# Reshaping a nanobody against a Microviridae protein

The surface this nanobody covered was a short helix, together with neighboring loops and parts of two strands, on a nonstructural protein from an unclassified member of the Microviridae. The sequence shown may be only one domain of that protein.

Target: MKHVVCAVRDSAMGAYMRPFFVPSTGMAVRSFSDEVNRKGEDNAIASHPEDYEIWHVADFDDVSGAFVSPDVGCVRLARAKDLVKEAL

Starting nanobody: QVQLQESGGGLVQAGGSLRLSCAASERIFRFYNLGWFRQAPGREREFLAQITFDGSGTYYAESVKDRTTISRDNAKNTVYLEMNNLNADDTGIYFCAAWTIFGGPKPSSAHYWGQGTQVTVSS

The predicted pose of the binder on its target:
């Protein structure tokens, strides 16, 4: 079975933050969108949405124990700035 | 629609134990880290414990780690907090909280909160 591996990319630093497993790329984007739009403190992504992206960087095969590239290579799933909801 | 629902609070004698439940919607249970805070009157919410959405990690506040256990039951979409050797300082409102995988255990980082359940420890 393949497990989805994602990471947030900080484009200002040109680096990926620590990768993590998620049930699907769709849920990674949903969770990222929730965080982008979370009201409150200690939210660098919401404070600087122009600097952050969510990427699909690998799949983990639990039979072979291998991390493999997605079929088309690493994929940017969304930019934080495109997920910001305007105030009502 | 209720996203997180705590239960199991009430009056407990000093030296006793509590077991709180947090029932979560399926979406939150599967995709969010879940945890517990408490709040004594006039104080800020205090982090107690967190379990990762996949169950691979558990984290505890230093002040309670020796007597506290967080666990999850995937069949019931429920997270539990067990705490032993209770004393009066454990009195307060206990909250279930949910973080995206991007947020830390701080109150300001939680995306969802339950309504809380009162725990009162009598001596």
């Amino acid at each position: 079975m393949k497990h989805v591996v994602c990471a947030v990319r900080d484009s200002a630093m040109g680096a990926y933050m620590r990768p993590f497993f998620v049930p699907s790329t769709g849920m990674a984007v949903r969770s990222f969108s929730d965080e982008v739009n979370r009201k409150g403190e200690d939210n660098a992504i919401a404070s600087h949405p122009e600097d952050y992206e969510i990427w699909h960087v690998a799949d983990f095969d639990d039979v072979s124990g291998a991390f493999v590239s997605p079929d088309v290579g690493c994929v940017r799933l969304a930019r934080a700035k495109d997920l910001v909801k305007e105030a009502l | 629609q209720v996203q997180l629902q705590e239960s199991g609070g009430g009056l407990v004698q000093a030296g006793g134990s509590l077991r709180l439940s947090c029932a979560a919607s399926e979406r939150i249970f599967r995709f969010y880290n879940l945890g517990w805070f408490r709040q004594a009157p006039g104080r800020e919410r205090e982090f107690l414990a967190q379990i990762t959405f996949d169950g691979s990690g558990t984290y505890y506040a230093e002040s309670v780690k020796d007597r506290t256990t967080i666990s999850r039951d995937n069949a019931k979409n429920t997270v539990y907090l067990e705490m032993n050797n209770l004393n009066a300082d454990d009195t307060g409102i206990y909250f279930c909280a949910a973080w995206t995988i991007f947020g830390g255990p701080k109150p300001s980082s939680a995306h969802y909160w339950g309504q809380g359940t009162q725990v009162t420890v009598s001596s």

None of the structures or effects below was measured in a lab; all are model-based predictions. Residues were numbered sequentially along each chain, with no antibody numbering scheme. At each step, a script made one or more swaps in the running best, and the variant was compared with it.

## Across the three CDR loops

The first step was F53Q, which traded an aromatic ring in the binder's CDR2 for a polar amide. The starting nanobody had no reliable placement on the target, so none of its residues, F53 included, had known partners. With F53Q adopted, the binder was predicted to hold the target more loosely. Its position stayed uncertain, leaving no contacts to explain the loss.

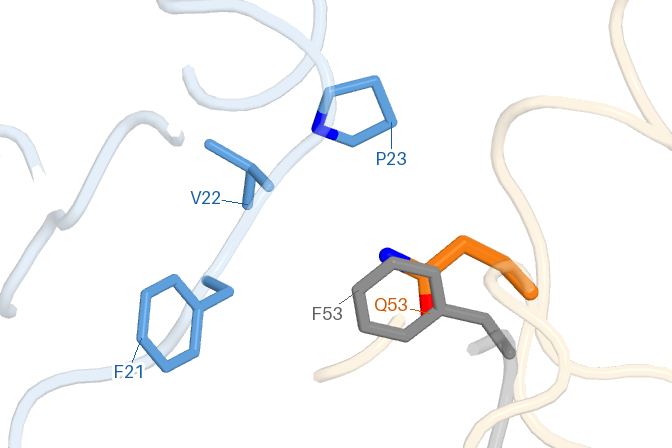
F53Q near target F21, V22 and P23, with the old side chain in gray, the new one in orange and target residues in blue. Here and below, any dashes link polar atoms that lie close in one sampled model; the description keeps to bonds found in a majority of the models.

Next came F31N+H111D, which put an amide in CDR1 and an acid in CDR3. The pair compromised predicted affinity. Again no dependable pose emerged, and neither swap could be singled out.

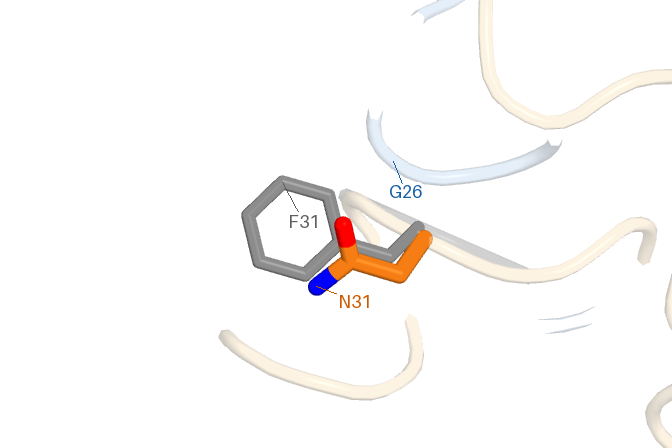
F31N near target G26, with the old binder laid onto the new pose.

F31L+S109D kept binder position 31 hydrophobic while adding a negative charge elsewhere in CDR3. This variant was expected to bind less readily. With the complex unresolved, the cause could have been the lost ring, the added charge or both.

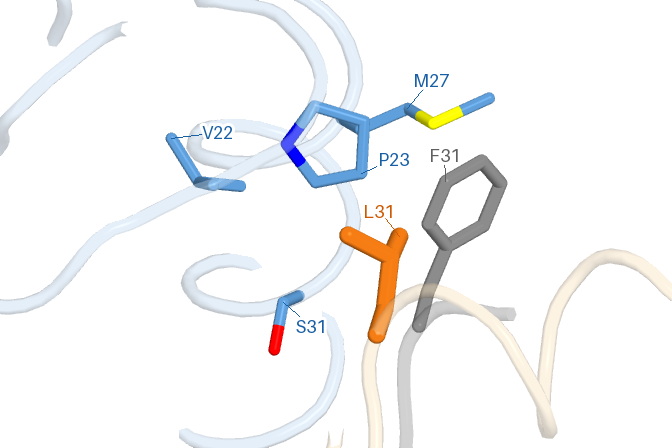
F31L with target V22, P23, M27 and S31.

I101L+S108F shifted a branch point in one CDR3 side chain and replaced a small serine with a large ring. According to the model, this probably left the binder holding on less tightly. No trustworthy contacts showed why.

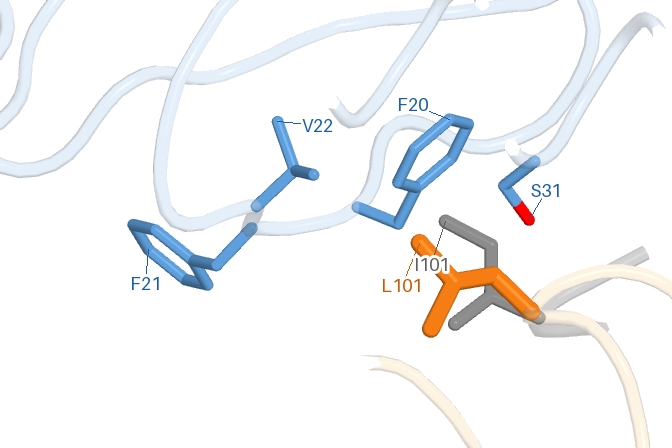
I101L with target F20, F21, V22 and S31.

T100S removed a methyl group in CDR3 but kept the hydroxyl. Relative to the running best, it seemed to disfavor complex formation in the prediction. The pose remained unclear, though the result suggested that a hydroxyl alone could not stand in for threonine.

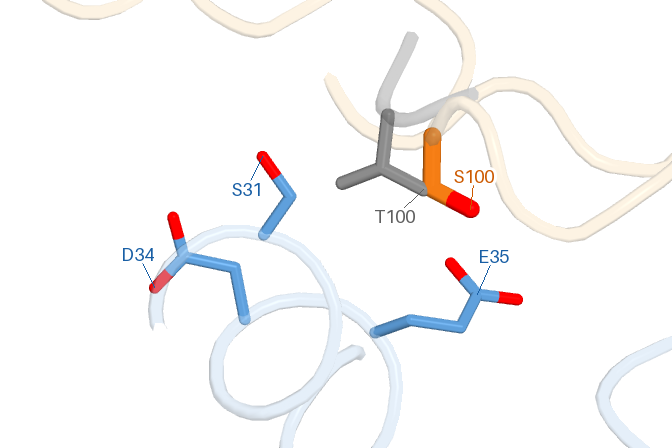
T100S with target S31, D34 and E35.

G103D gave a CDR3 glycine an acidic side chain. Once it was made, the modelled interaction was undermined. Glycine allows backbone turns that other residues resist, which may have mattered, but there was no firm pose to check.

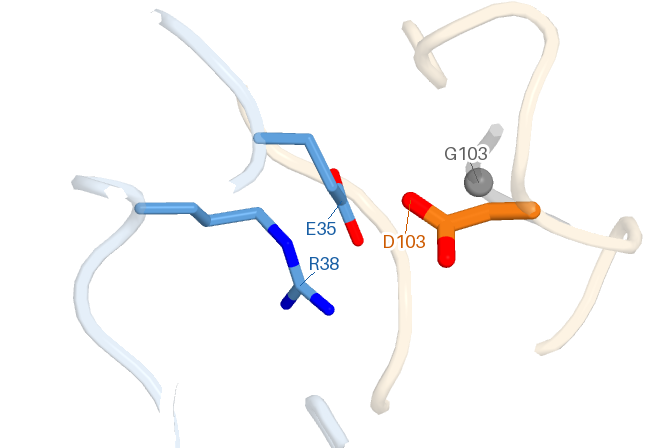
G103D with target E35 and R38.

## Aromatic positions in CDR2 and CDR1

F53W+H111D enlarged the CDR2 ring and tried the CDR3 aspartate again. The resulting binder was predicted to bind more loosely, still without a settled position. Both variants carrying H111D had now lost, but it was never tested alone.

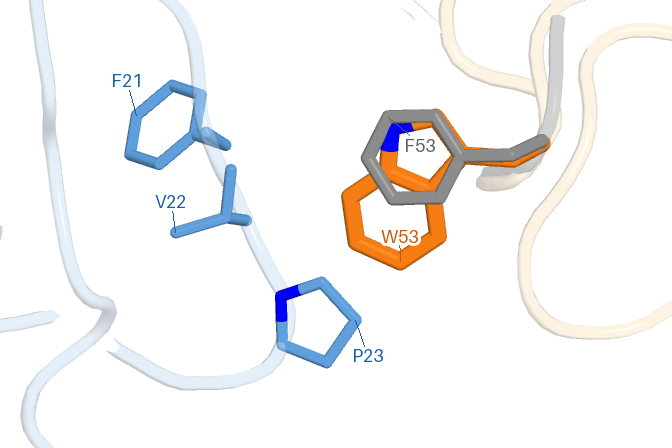
F53W with target F21, V22 and P23.

R27F+F31R made an arginine and a phenylalanine trade places within CDR1. The exchange lowered computed affinity and gave no usable contacts to account for it. The starting sequence remained the running best.

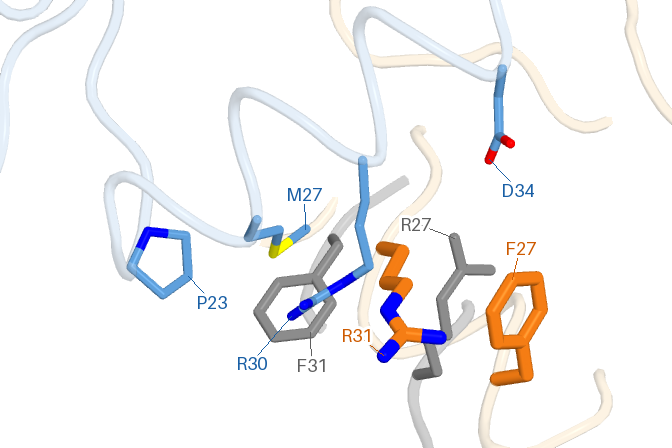
R27F+F31R with target P23, M27, R30 and D34.

## The middle of CDR3

I101Q replaced a branched hydrocarbon in the binder with a polar side chain. The variant was expected to bind less readily. It too lacked a credible pose, but with both leucine and glutamine appearing in losing variants, isoleucine's particular shape may have been useful.

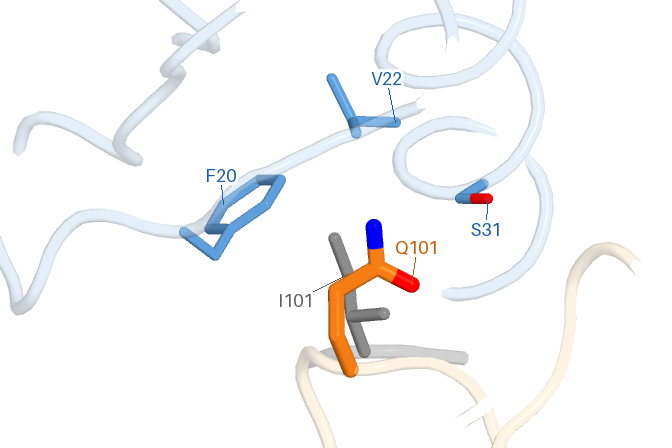
I101Q with target F20, V22 and S31.

F102Y added a hydroxyl to the neighboring binder ring, whose partners were likewise unknown. The prediction was that this probably left the nanobody binding more tightly, and it became the running best.

The complex now had a well-defined pose. Binder Y102 nestled against target V8, F20, S31, F32, E35 and I54, and formed a hydrogen bond to the backbone of target A28. Tyrosine likely suited this largely hydrophobic pocket because its ring filled the space while its hydroxyl reached a polar backbone group, something phenylalanine could not do.

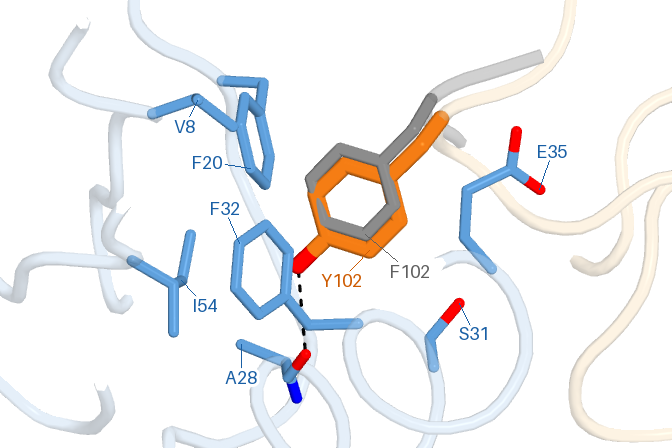
F102Y with target V8, F20, A28, S31, F32, E35 and I54.

## CDR1 and the later part of CDR3

On the F102Y background, F31E put an acid in place of a CDR1 ring that had rested against target M27. Relative to the running best, the swap seemed to strongly favor complex formation in the model, and it was carried forward.

Binder E31 still lay against M27 and also formed a salt bridge with target R30. Glutamate's methylene groups could supply packing while its tip paired with the arginine, which plausibly explained the large gain. Asparagine, leucine and arginine could not have offered that charge, although they had been tried only alongside other swaps and without Y102.

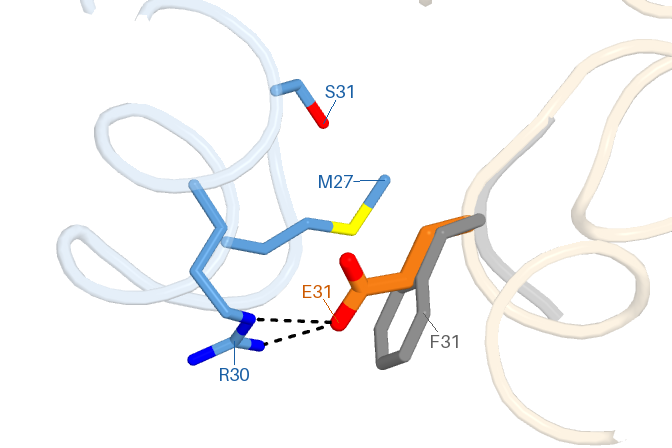
F31E with target M27, R30 and S31.

P105R+P107A replaced two CDR3 prolines, neither of which was in sustained contact with the target. Once these swaps were made, the predicted interaction was strengthened, and both joined the running best.

Binder R105 and A107 made no lasting contact either, so the interface did not explain the gain. Removing prolines may have let the loop settle more comfortably, but that was a guess, and neither swap could be credited separately.

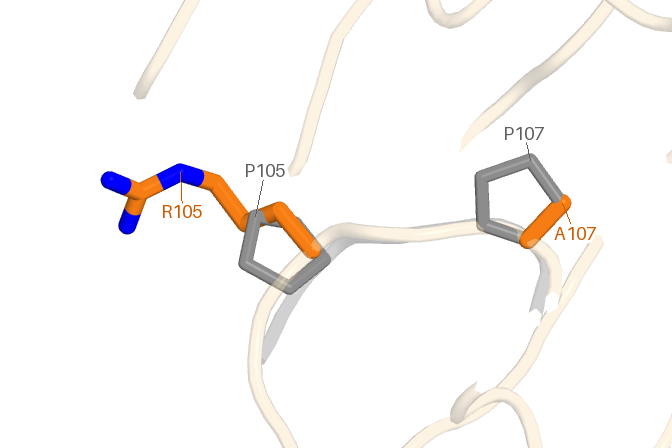
P105R+P107A, with no target residue close enough to be drawn.

## Along the target helix

E31R+Y102G reversed the charge of the binder residue that touched target M27 and paired with target R30. It also removed the side chain occupying the pocket around target F20 and F32. With both adopted, the binder was predicted to bind far more loosely.

The well-defined pose disappeared. An arginine facing an arginine and an emptied pocket were each plausible causes, and this step could not divide the blame.

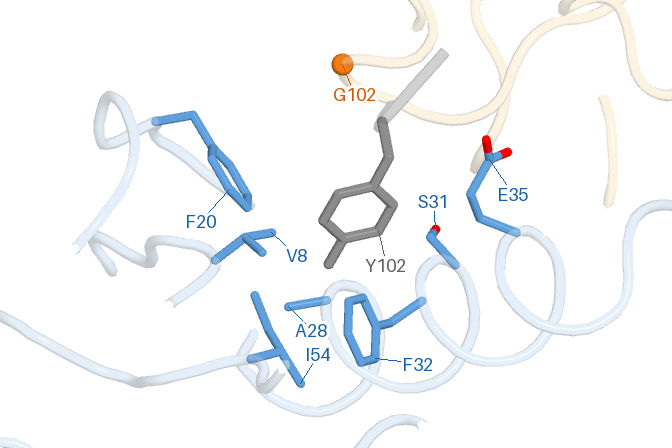
Y102G with target V8, F20, A28, S31, F32, E35 and I54, the variant laid onto the earlier design's pose.

R30I+T100I introduced two isoleucines. The binder's own R30, in CDR1, had only grazed target M27, whereas its T100 sat against target D34 and E35 and formed a hydrogen bond to E35. The pair severely compromised predicted affinity.

The model could no longer place the binder with confidence. Losing a hydroxyl beside two acids looked the likelier cause, but R30I might also have disturbed CDR1.

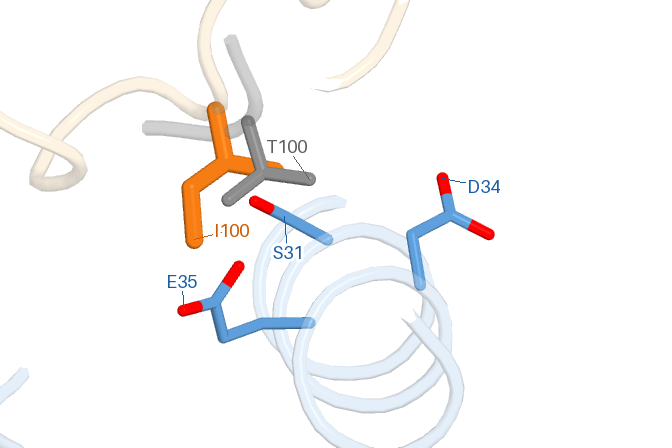
T100I with target S31, D34 and E35.

## The two flanks of CDR3

S109L enlarged a binder residue that leaned on target D42 and used its backbone to hydrogen-bond with target R38. The variant was expected to bind about as before, so the running best kept its serine.

L109 preserved both interactions. A backbone hydrogen bond needs no particular side chain, which probably explained the tolerance, and the extra bulk found no new partner.

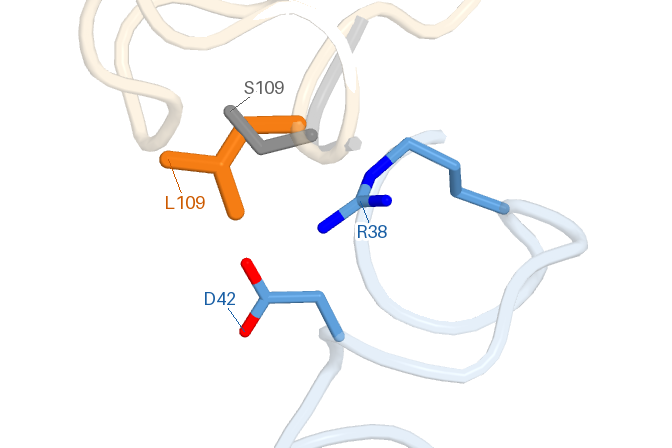
S109L with target R38 and D42.

T100F put a ring in place of the binder threonine that touched target D34 and hydrogen-bonded to target E35. In the model, this probably left the nanobody binding much less tightly.

The reliable pose was lost, this time through a single swap. Phenylalanine was likely too bulky and too nonpolar for a spot against two carboxylates. Since serine had also fared worse on the starting sequence, the position seemed to need threonine's compact, branched shape as well as its hydroxyl.

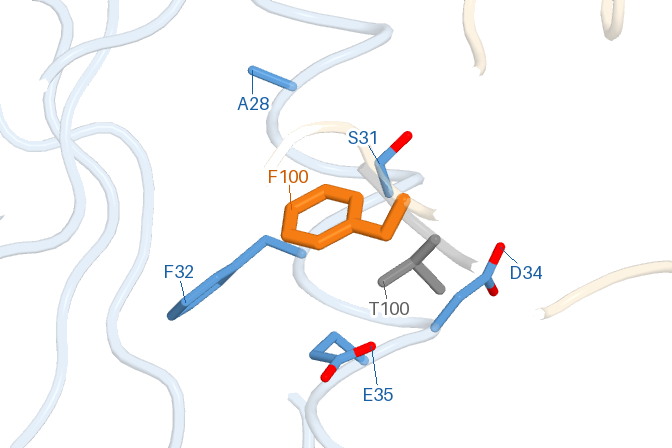
T100F with target A28, S31, F32, D34 and E35.

## The whole interface

The best design overall was F31E+F102Y+P105R+P107A. It was predicted to bind far better than the start, with a confidently modelled interface.

Final nanobody: QVQLQESGGGLVQAGGSLRLSCAASERIFREYNLGWFRQAPGREREFLAQITFDGSGTYYAESVKDRTTISRDNAKNTVYLEMNNLNADDTGIYFCAAWTIYGGRKASSAHYWGQGTQVTVSS

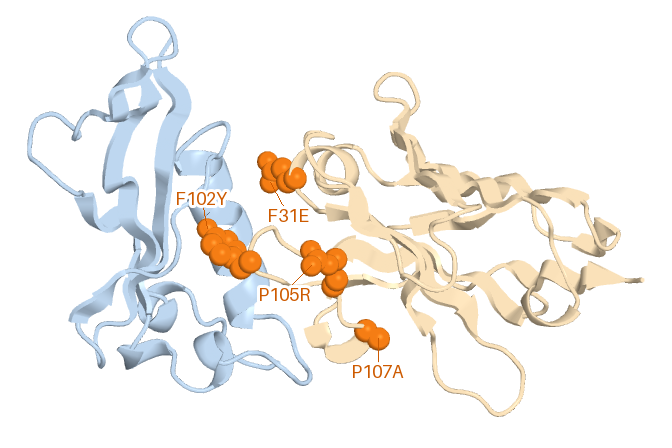
The whole final complex, with the target in pale blue, the binder in pale orange and the side chains that differ from the start as orange spheres.

The predictions favored a binder that matched the charges along the target's helix and filled the pocket beside it. That meant a tyrosine at binder position 102 for the pocket and the A28 backbone, a glutamate at 31 for target M27 and R30, and a threonine at 100 for target D34 and E35.

Around these, hydrophobic side chains covered the nonpolar surface: binder F53 met target P23 and M27, and binder I101 met target F20 and S31. Target D34 paired with binder R27, despite that arginine's closeness to the like-charged target R30, and also accepted a hydrogen bond from binder Y32. Binder H111 lay against target D34 and R38. Binder S108 and S109 held R38 through their backbones, and S108 also hydrogen-bonded to target D42. Position 109 tolerated leucine, while arginine and alanine at 105 and 107 were preferred, as a pair, over the prolines.

The predictions argued against glutamine at binder positions 53 and 101, aspartate at 103, and shrinking or enlarging T100. Above all, they disfavored a bulky nonpolar residue at 100, and a positive charge at 31 combined with an empty pocket at 102.